The target is chorismate mutase from Thermanaerothrix.

Target sequence: MSLIAIRGAITCDENSTAAILDATRQLMSALIDKNHLDPNHVISIIFSATPDLNAAYPAQAVRQMGWSQVPMLCLQEMYVTESLPRCLRVLIHYEATSPLSPCHVYLGDAQSLRPDWAHMNK

Starting binder sequence: GRRRRELRAFVNTLFDKNGDSDEEFNRALTFLYMFLVSDNPEFARNSFESSKEILETKYPDDKDAQELLKAMDEIEKQ

Co-folded model of the target and the binder:
């Protein structure tokens, strides 16, 4: 048993409830697929959203996906000038039963955040 | 294609309609969503089958579920 951290990010097309929740579902679906996530082994999920995304809590999408027992926080991402706009980021703390390396996921324009990690997600 | 994008939009509409209500229906929507966005064939197939089982067994008379099942059948037969 080992504790690992898994990161992800995705950009949204617009600041709306529908766009934020759809982007969250897409990012979580990829993280679940690539890391074989079992919600019973998820310790915590921390979301951040850039200030231009404020129409919904990403955690709502995760709860709708059936992960309502997972502790979650939704935070506002620190503002940095000229940084990537409309960006949702996620950090997952996970108790892995095998020694697999985490597969971080960067979708949309967020692929530019960690180019060396982006090729590992393909 | 176009049918997958239209179905994804419908799934998202139903999530918005249900909110936190009807956990089993939301589980079916989640599996269907995973099928629609995944590029992993095994994961996609398992997700499709899980969604279909819930909709057929627990929602046989639900109009939205029947519309989902019809669209799923059309995609499967392509």
């Amino acid at each position: 048993m080992s504790l690992i951290a898994i990161r992800g990010a995705i950009t949204c097309d617009e600041n709306s409830t529908a766009a934020i929740l759809d982007a969250t579902r897409q990012l979580m679906s990829a993280l679940i697929d690539k890391n074989h996530l079992d919600p019973n082994h998820v310790i915590s999920i921390i979301f951040s959203a850039t200030p231009d995304l404020n129409a919904a809590y990403p955690a709502q999408a995760v709860r709708q996906m059936g992960w309502s027992q997972v502790p979650m926080l939704c935070l506002q991402e620190m503002y940095v000038t000229e940084s990537l706009p409309r960006c949702l980021r996620v950090l997952i703390h996970y108790e892995a039963t095998s020694p697999l390396s985490p597969c971080h996921v960067y979708l949309g324009d967020a692929q530019s955040l960690r180019p060396d990690w982006a090729h590992m997600n393909k | 294609g176009r049918r997958r994008r239209e179905l994804r939009a419908f799934v998202n509409t139903l999530f918005d309609k249900n909110g936190d209500s009807d956990e089993e229906f939301n589980r079916a929507l989640t599996f269907l969503y995973m099928f629609l966005v995944s590029d992993n064939p095994e994961f996609a197939r398992n997700s499709f089958e899980s969604s279909k089982e819930i909709l057929e067994t627990k929602y046989p008379d639900d109009k939205d579920a029947q519309e989902l099942l019809k669209a799923m059948d059309e995609i499967e037969k392509q």

All structures and binding effects described here are computed, not measured.

## Design 1

The binder takes asparagine in place of Arg8, methionine in place of Phe15 and proline in place of Asp20. In the starting design, the first baseline, Arg8 forms a salt bridge with target Asp22 and a hydrogen bond to Gln26. Phe15 lies against target Arg25 and Gln64, while Asp20 only grazes Gln60 and Gln64.

The design is predicted to bind far more weakly, with no reliable placement on the target. Losing a charge pair and an aromatic surface together may be responsible.

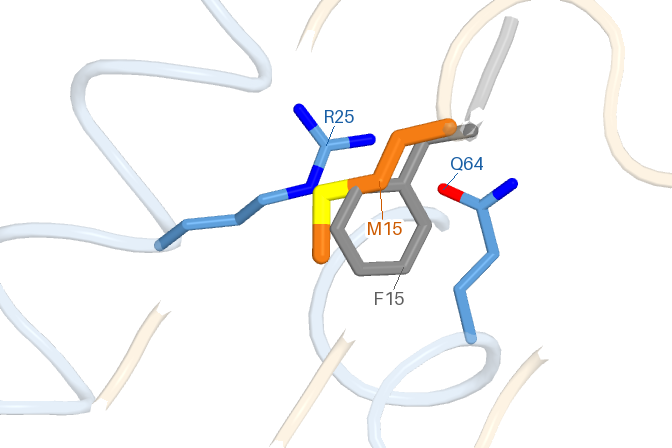
Methionine in place of Phe15, overlaid on the baseline pose near Arg25 and Gln64, with the old side chain gray, the new orange and target residues blue. Here and below, any dashes link polar atoms that lie close in one sampled model; only those that persist from model to model count as bonds in the text.

## Design 2

This design has glycine in place of Phe15, phenylalanine in place of Tyr33 and leucine in place of Phe43. On the second helix, Tyr33 rests on target Arg25 and Gln26 and hydrogen-bonds to Asp22 and the backbone. On the third, Phe43 covers target Ile32 and Asp33.

It comes out far behind in the prediction, and its position is uncertain. Removing two rings and a hydrogen-bonding hydroxyl probably undermines several anchors at once.

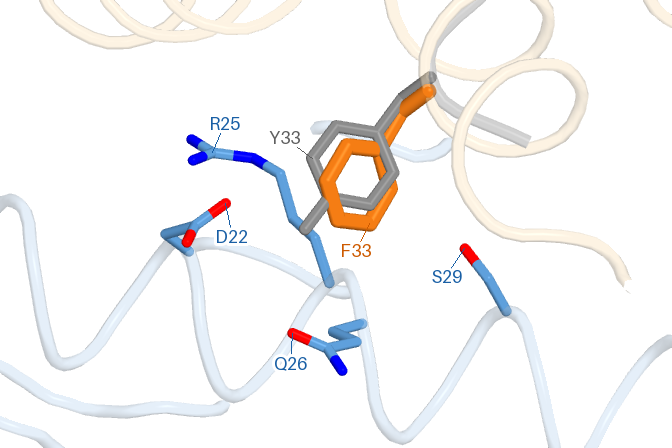
Phenylalanine in place of Tyr33, overlaid on the baseline pose near target Asp22, Arg25, Gln26 and Ser29.

## Design 3

The replacements are glutamate in place of Asp16, which brushes target Leu21 and Arg25, and histidine in place of Met34, which leans on target Ile32.

Together they are predicted to strengthen binding, and this design becomes the baseline. His34 packs against target Ser29 and hydrogen-bonds to it, Glu16 finds no lasting partner, and binder Ser38 loses its hydrogen bond to target Asp33. A polar ring plausibly suits the serine hydroxyl, though neither replacement is tested alone.

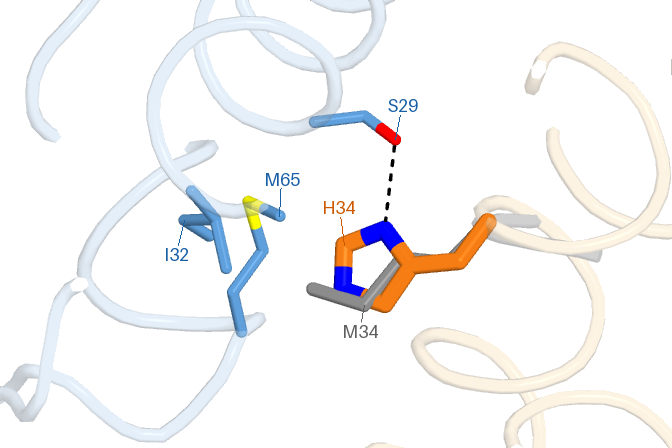
Histidine in place of Met34, with target Ser29, Ile32 and Met65.

## Design 4

Glutamate goes in place of both Asp20 and Phe43. In the new baseline, the loop residue Asp20 forms a salt bridge with target Arg63, and Phe43 sits on Ile32 and Asp33.

The pair is predicted to impair binding severely. Glu20 keeps the bridge, but Glu43 gives up the packing and brings a negative charge close to target Asp33, which binder Asn40 releases. Repulsion and lost nonpolar contact are the likely causes.

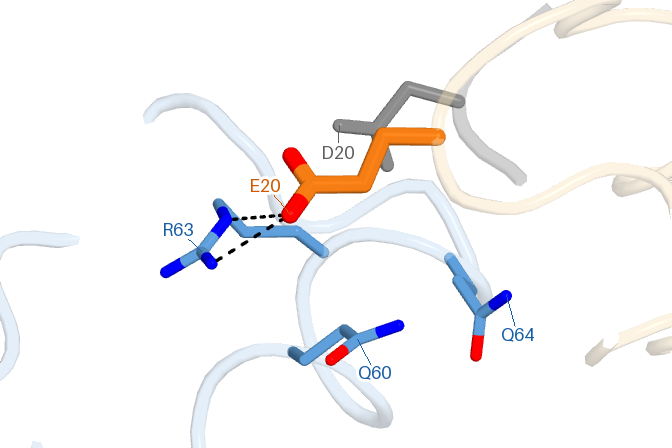
Glutamate in place of Asp20, with target Gln60, Arg63 and Gln64.

## Design 5

The binder receives histidine in place of Asn12, tyrosine in place of His34 and serine in place of Asp39. Asn12 hydrogen-bonds to target Asp22 and Arg25, His34 to Ser29, and Asp39 pairs with target Lys34 while lying near Asp33.

Binding is predicted to be much weaker, and no dependable pose emerges. The bulkier rings may fit these polar sites poorly, and serine cannot form a salt bridge.

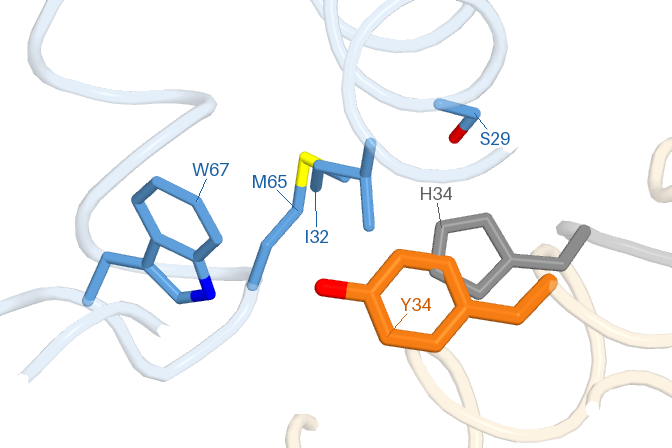
Tyrosine in place of His34, with target Ser29, Ile32, Met65 and Trp67.

## Design 6

Here the binder carries tryptophan in place of Phe15, which lies on target Arg25 and Gln64, and leucine in place of Thr30, which touches target Met65.

The prediction puts this design far behind, without a trustworthy binding position. Both side chains grow, so crowding is possible, though there are no reliable contacts to confirm it.

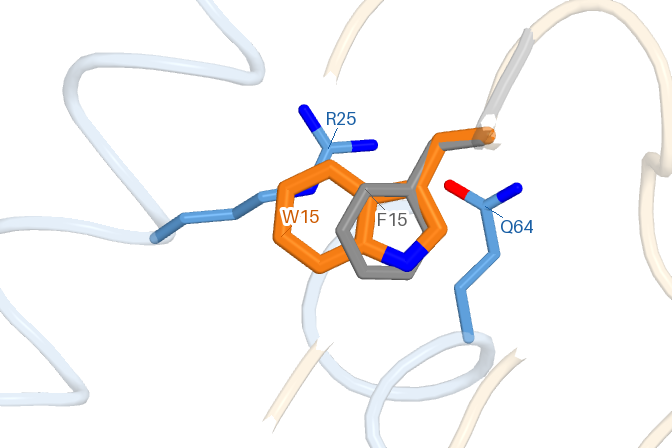
Tryptophan in place of Phe15, overlaid on the baseline pose near target Arg25 and Gln64.

## Design 7

This design puts alanine in place of Thr30, the neighbor of target Met65, and tyrosine in place of Phe48, which has no regular target contact.

Predicted binding is essentially unchanged, so the baseline stays. Ala30 still reaches Met65 and Tyr48 remains unengaged, suggesting that a small side chain suffices at position 30.

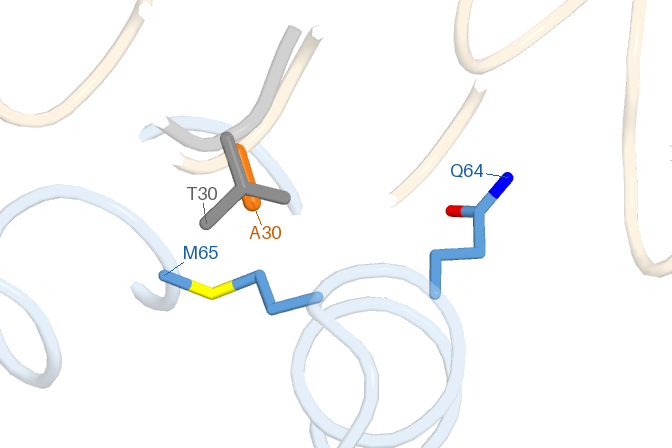
Alanine in place of Thr30, with target Gln64 and Met65.

## Design 8

The replacements are glycine in place of Asp20, the partner of target Arg63, and serine in place of Tyr33, which spans target Asp22, Arg25 and Gln26.

They are predicted to weaken binding greatly. Gly20 loses contact, Ser33 only skims the surface, and binder Phe15 and Gly19 lose their backbone hydrogen bonds to target Gln64. Serine keeps a hydroxyl but presumably lacks tyrosine's reach, and new packing by binder Val37 does not appear to compensate.

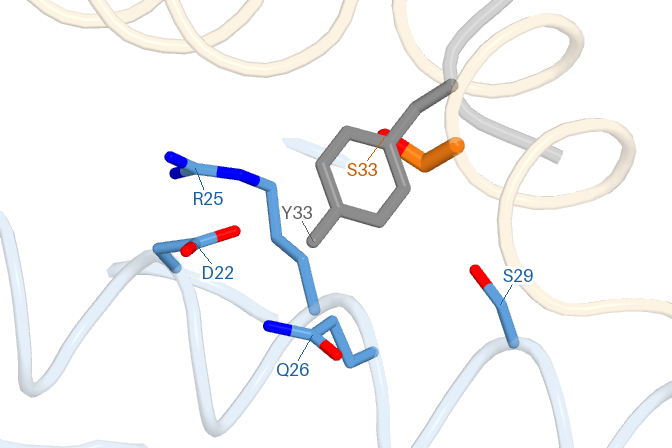
Serine in place of Tyr33, with target Asp22, Arg25, Gln26 and Ser29.

## Design 9

The binder gets proline in place of Glu23, in the second helix, and arginine in place of Asn46, in the third. Neither original residue touches the target consistently.

The design comes out level in the prediction and is not kept. The new residues also make no lasting contact, which may explain the tolerance.

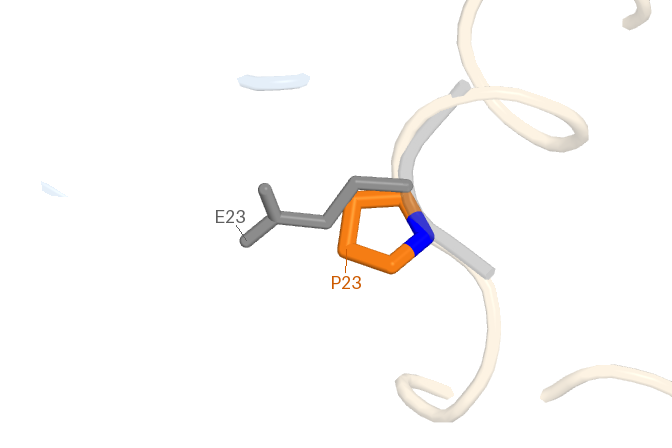
Proline in place of Glu23, with no target residue near enough to draw.

## Design 10

This design has serine in place of Asn12, arginine in place of Phe15 and phenylalanine in place of Asp20. The originals engage target Asp22 and Arg25, Arg25 and Gln64, and Arg63, respectively.

It is predicted to bind much more weakly and cannot be placed with confidence. Adding a positive charge and removing a negative one probably suits this arginine-bearing surface badly.

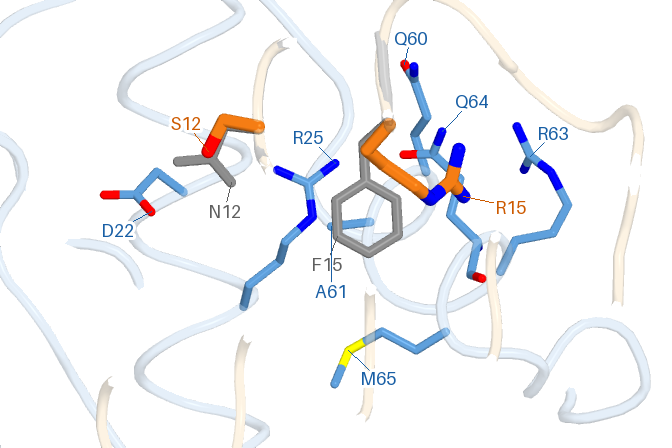
Arginine in place of Phe15 and serine in place of Asn12, overlaid on the baseline pose near target Asp22, Arg25, Arg63 and Gln64.

## Design 11

The binder takes leucine in place of Ser38, glutamate in place of Asp39 and tyrosine in place of Phe43. Ser38 grazes target Asp33, Asp39 bridges to Lys34, and Phe43 covers Ile32 and Asp33.

The combination is predicted to impair binding sharply. Leu38 gains packing on target Ser29 and Asp33, but Glu39 loses the bridge and Tyr43 no longer packs on Ile32. Even conservative replacements seem able to disturb this patch.

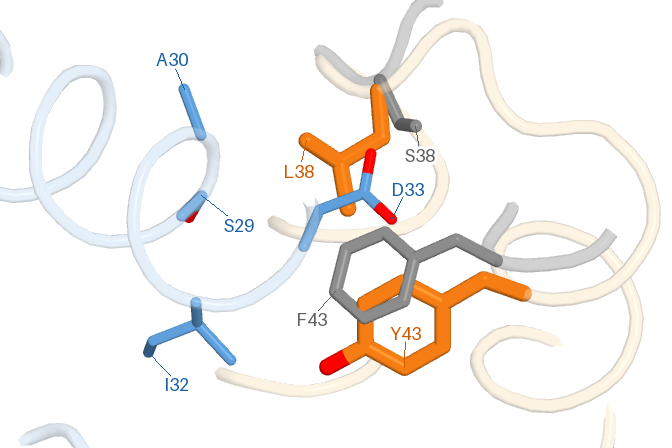
Tyrosine in place of Phe43 and leucine in place of Ser38, with target Ser29, Ala30, Ile32 and Asp33.

## Design 12

Histidine goes in place of Arg8, which holds target Asp22 and Gln26, and glutamate in place of Asp20, which pairs with target Arg63.

Predicted binding hardly moves, and the baseline stands. His8 hydrogen-bonds to Asp22 and Glu20 keeps its salt bridge. A hydrogen bond may therefore be enough at position 8, and Phe43 looks the likelier source of the loss in design 4.

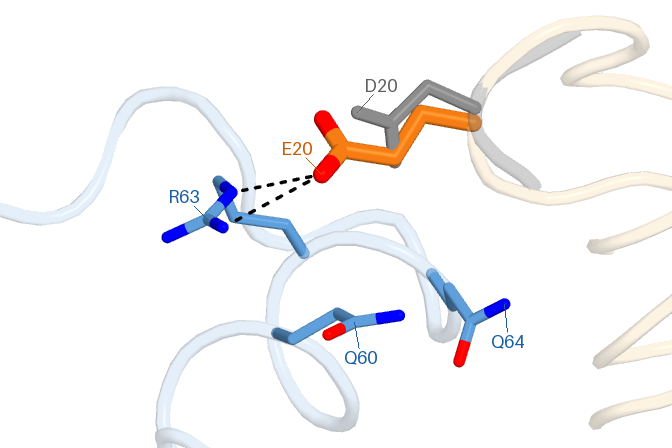
Glutamate in place of Asp20, with target Gln60, Arg63 and Gln64.

## Design 13

This design combines glutamate in place of Asp20, proline in place of Glu23 and alanine in place of Glu53. Only Asp20 has a steady target partner, Arg63.

It is predicted to bind more tightly and becomes the baseline. Glu20 keeps the bridge, while Pro23 and Ala53 stay unengaged. Binder Asn26 gains a hydrogen bond to the backbone of target Gln64 as Gly19 loses its bond to that residue. The contacts do not clearly explain the gain; a subtle shift of the loop is one possibility.

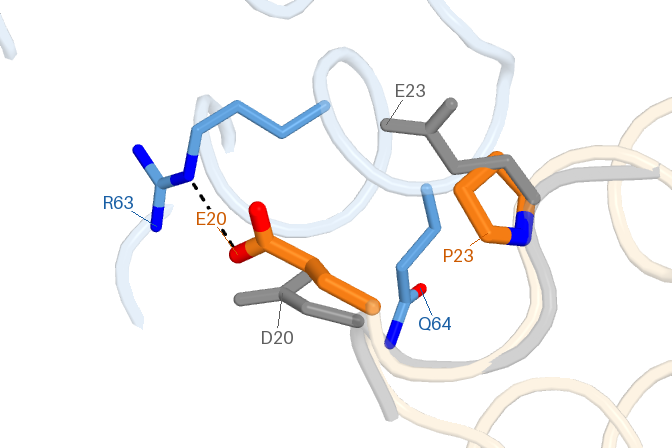
Glutamate in place of Asp20 and proline in place of Glu23, with target Arg63 and Gln64.

## Design 14

Isoleucine goes in place of both Phe15, on target Arg25 and Gln64, and Phe43, on target Ile32 and Asp33.

The design falls far behind in the prediction. Ile15 keeps both partners, but Ile43 misses Ile32, and binder Asn40 lets go of target Asp33. Nonpolar character alone appears insufficient, perhaps because a branched side chain lacks the ring's reach.

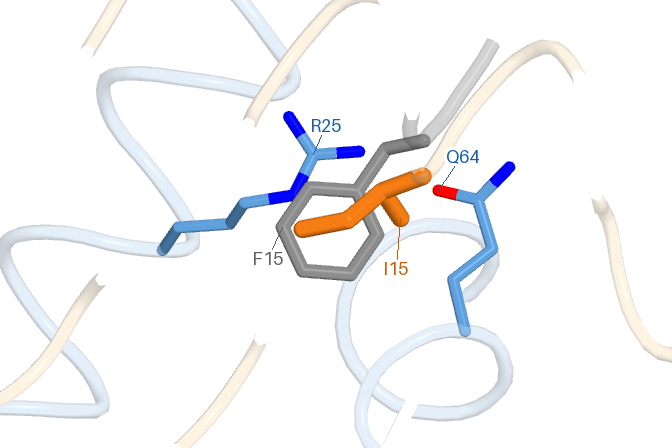
Isoleucine in place of Phe15, with target Arg25 and Gln64.

## Design 15

The binder carries tyrosine in place of Glu20, arginine in place of Asn26 and lysine in place of Ser38. Glu20 pairs with target Arg63, Asn26 bonds to the Gln64 backbone, and Ser38 brushes Asp33.

These replacements are predicted to weaken binding drastically, leaving the pose unresolved. Removing the acid beside Arg63 while adding a positive charge nearby may be to blame.

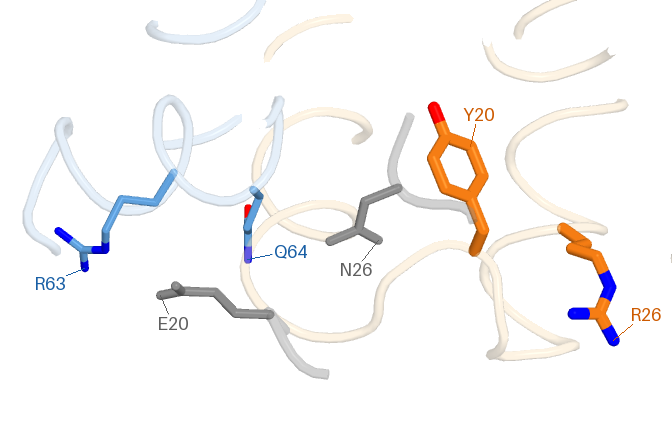
Tyrosine in place of Glu20 and arginine in place of Asn26, overlaid on the baseline pose near target Arg63 and Gln64.

## Design 16

This design has aspartate in place of Glu16, which in the current baseline forms a salt bridge with target Arg25, and histidine in place of Tyr33, which bonds to Asp22 and rests on Arg25 and Gln26.

Much weaker binding is predicted. Asp16 only grazes target Ala18, and His33 keeps the packing and backbone bonding but misses Asp22. Both side chains are shorter, and probably fall short of their former partners.

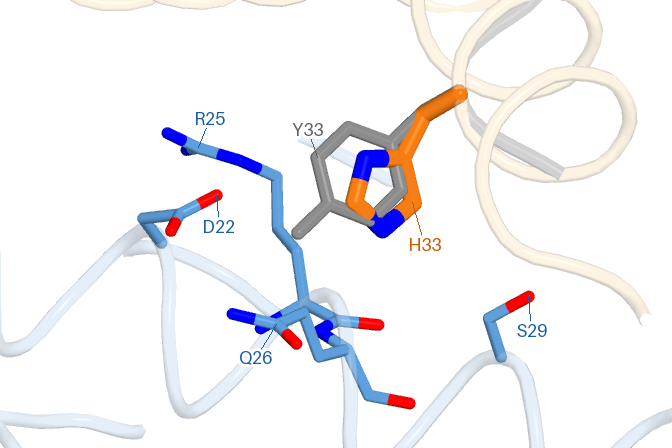
Histidine in place of Tyr33, with target Asp22, Arg25, Gln26 and Ser29.

## Design 17

The replacements are leucine in place of Arg8, aspartate in place of Glu16 and aspartate in place of Glu20. The originals form salt bridges with target Asp22, Arg25 and Arg63, respectively.

The design comes out far behind in the prediction. All three bridges vanish, as does the bond from binder Asn26 to target Gln64. Leucine has no polar group to offer Asp22, and since Asp20 reaches Arg63 in an earlier baseline, its reach seems to depend on context.

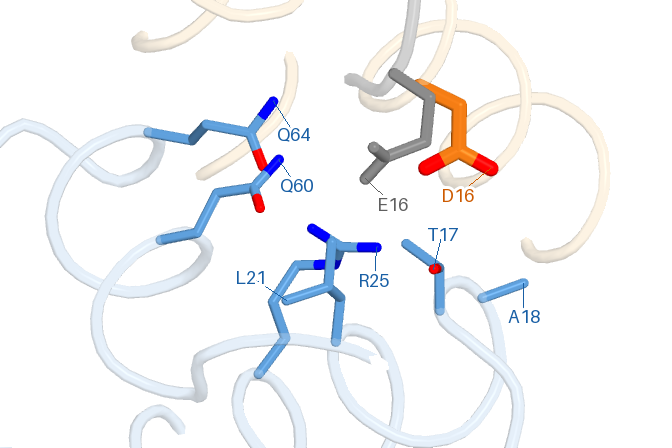
Aspartate in place of Glu16, with target Ala18, Leu21, Arg25 and nearby residues.

## What the target wants

Design 13 is the best overall and is predicted to bind far more tightly than the start. It carries Glu16, Glu20, Pro23, His34 and Ala53.

Final binder sequence: GRRRRELRAFVNTLFEKNGESDPEFNRALTFLYHFLVSDNPEFARNSFESSKAILETKYPDDKDAQELLKAMDEIEKQ

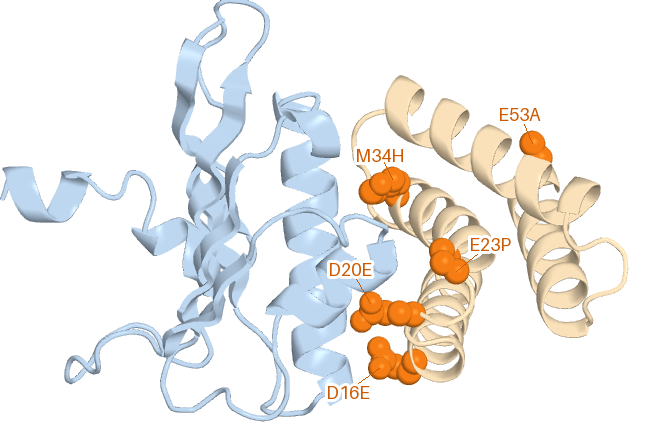
The final complex, with the target pale blue, the binder pale orange and side chains that differ from the start as orange spheres.

The predictions favor an interface built on three binder rings: Phe15 against target Arg25 and Gln64, Tyr33 across Asp22, Arg25 and Gln26, and Phe43 over Ile32 and Asp33. Every design that replaces one falls far behind, although always alongside other replacements.

Around these, they favor matched polar groups. Binder Glu16, Glu20 and Asp39 pair with target Arg25, Arg63 and Lys34. Arginine or histidine at position 8, together with Asn12, serves target Asp22. Binder Asn26, His34 and Asn40 hydrogen-bond to the target's Gln64 backbone, Ser29 and Asp33, and a small residue at position 30 meets Met65.

The predictions argue against resizing the rings, shortening or removing the acids that face the target's arginines, and putting an acid at position 43 beside target Asp33.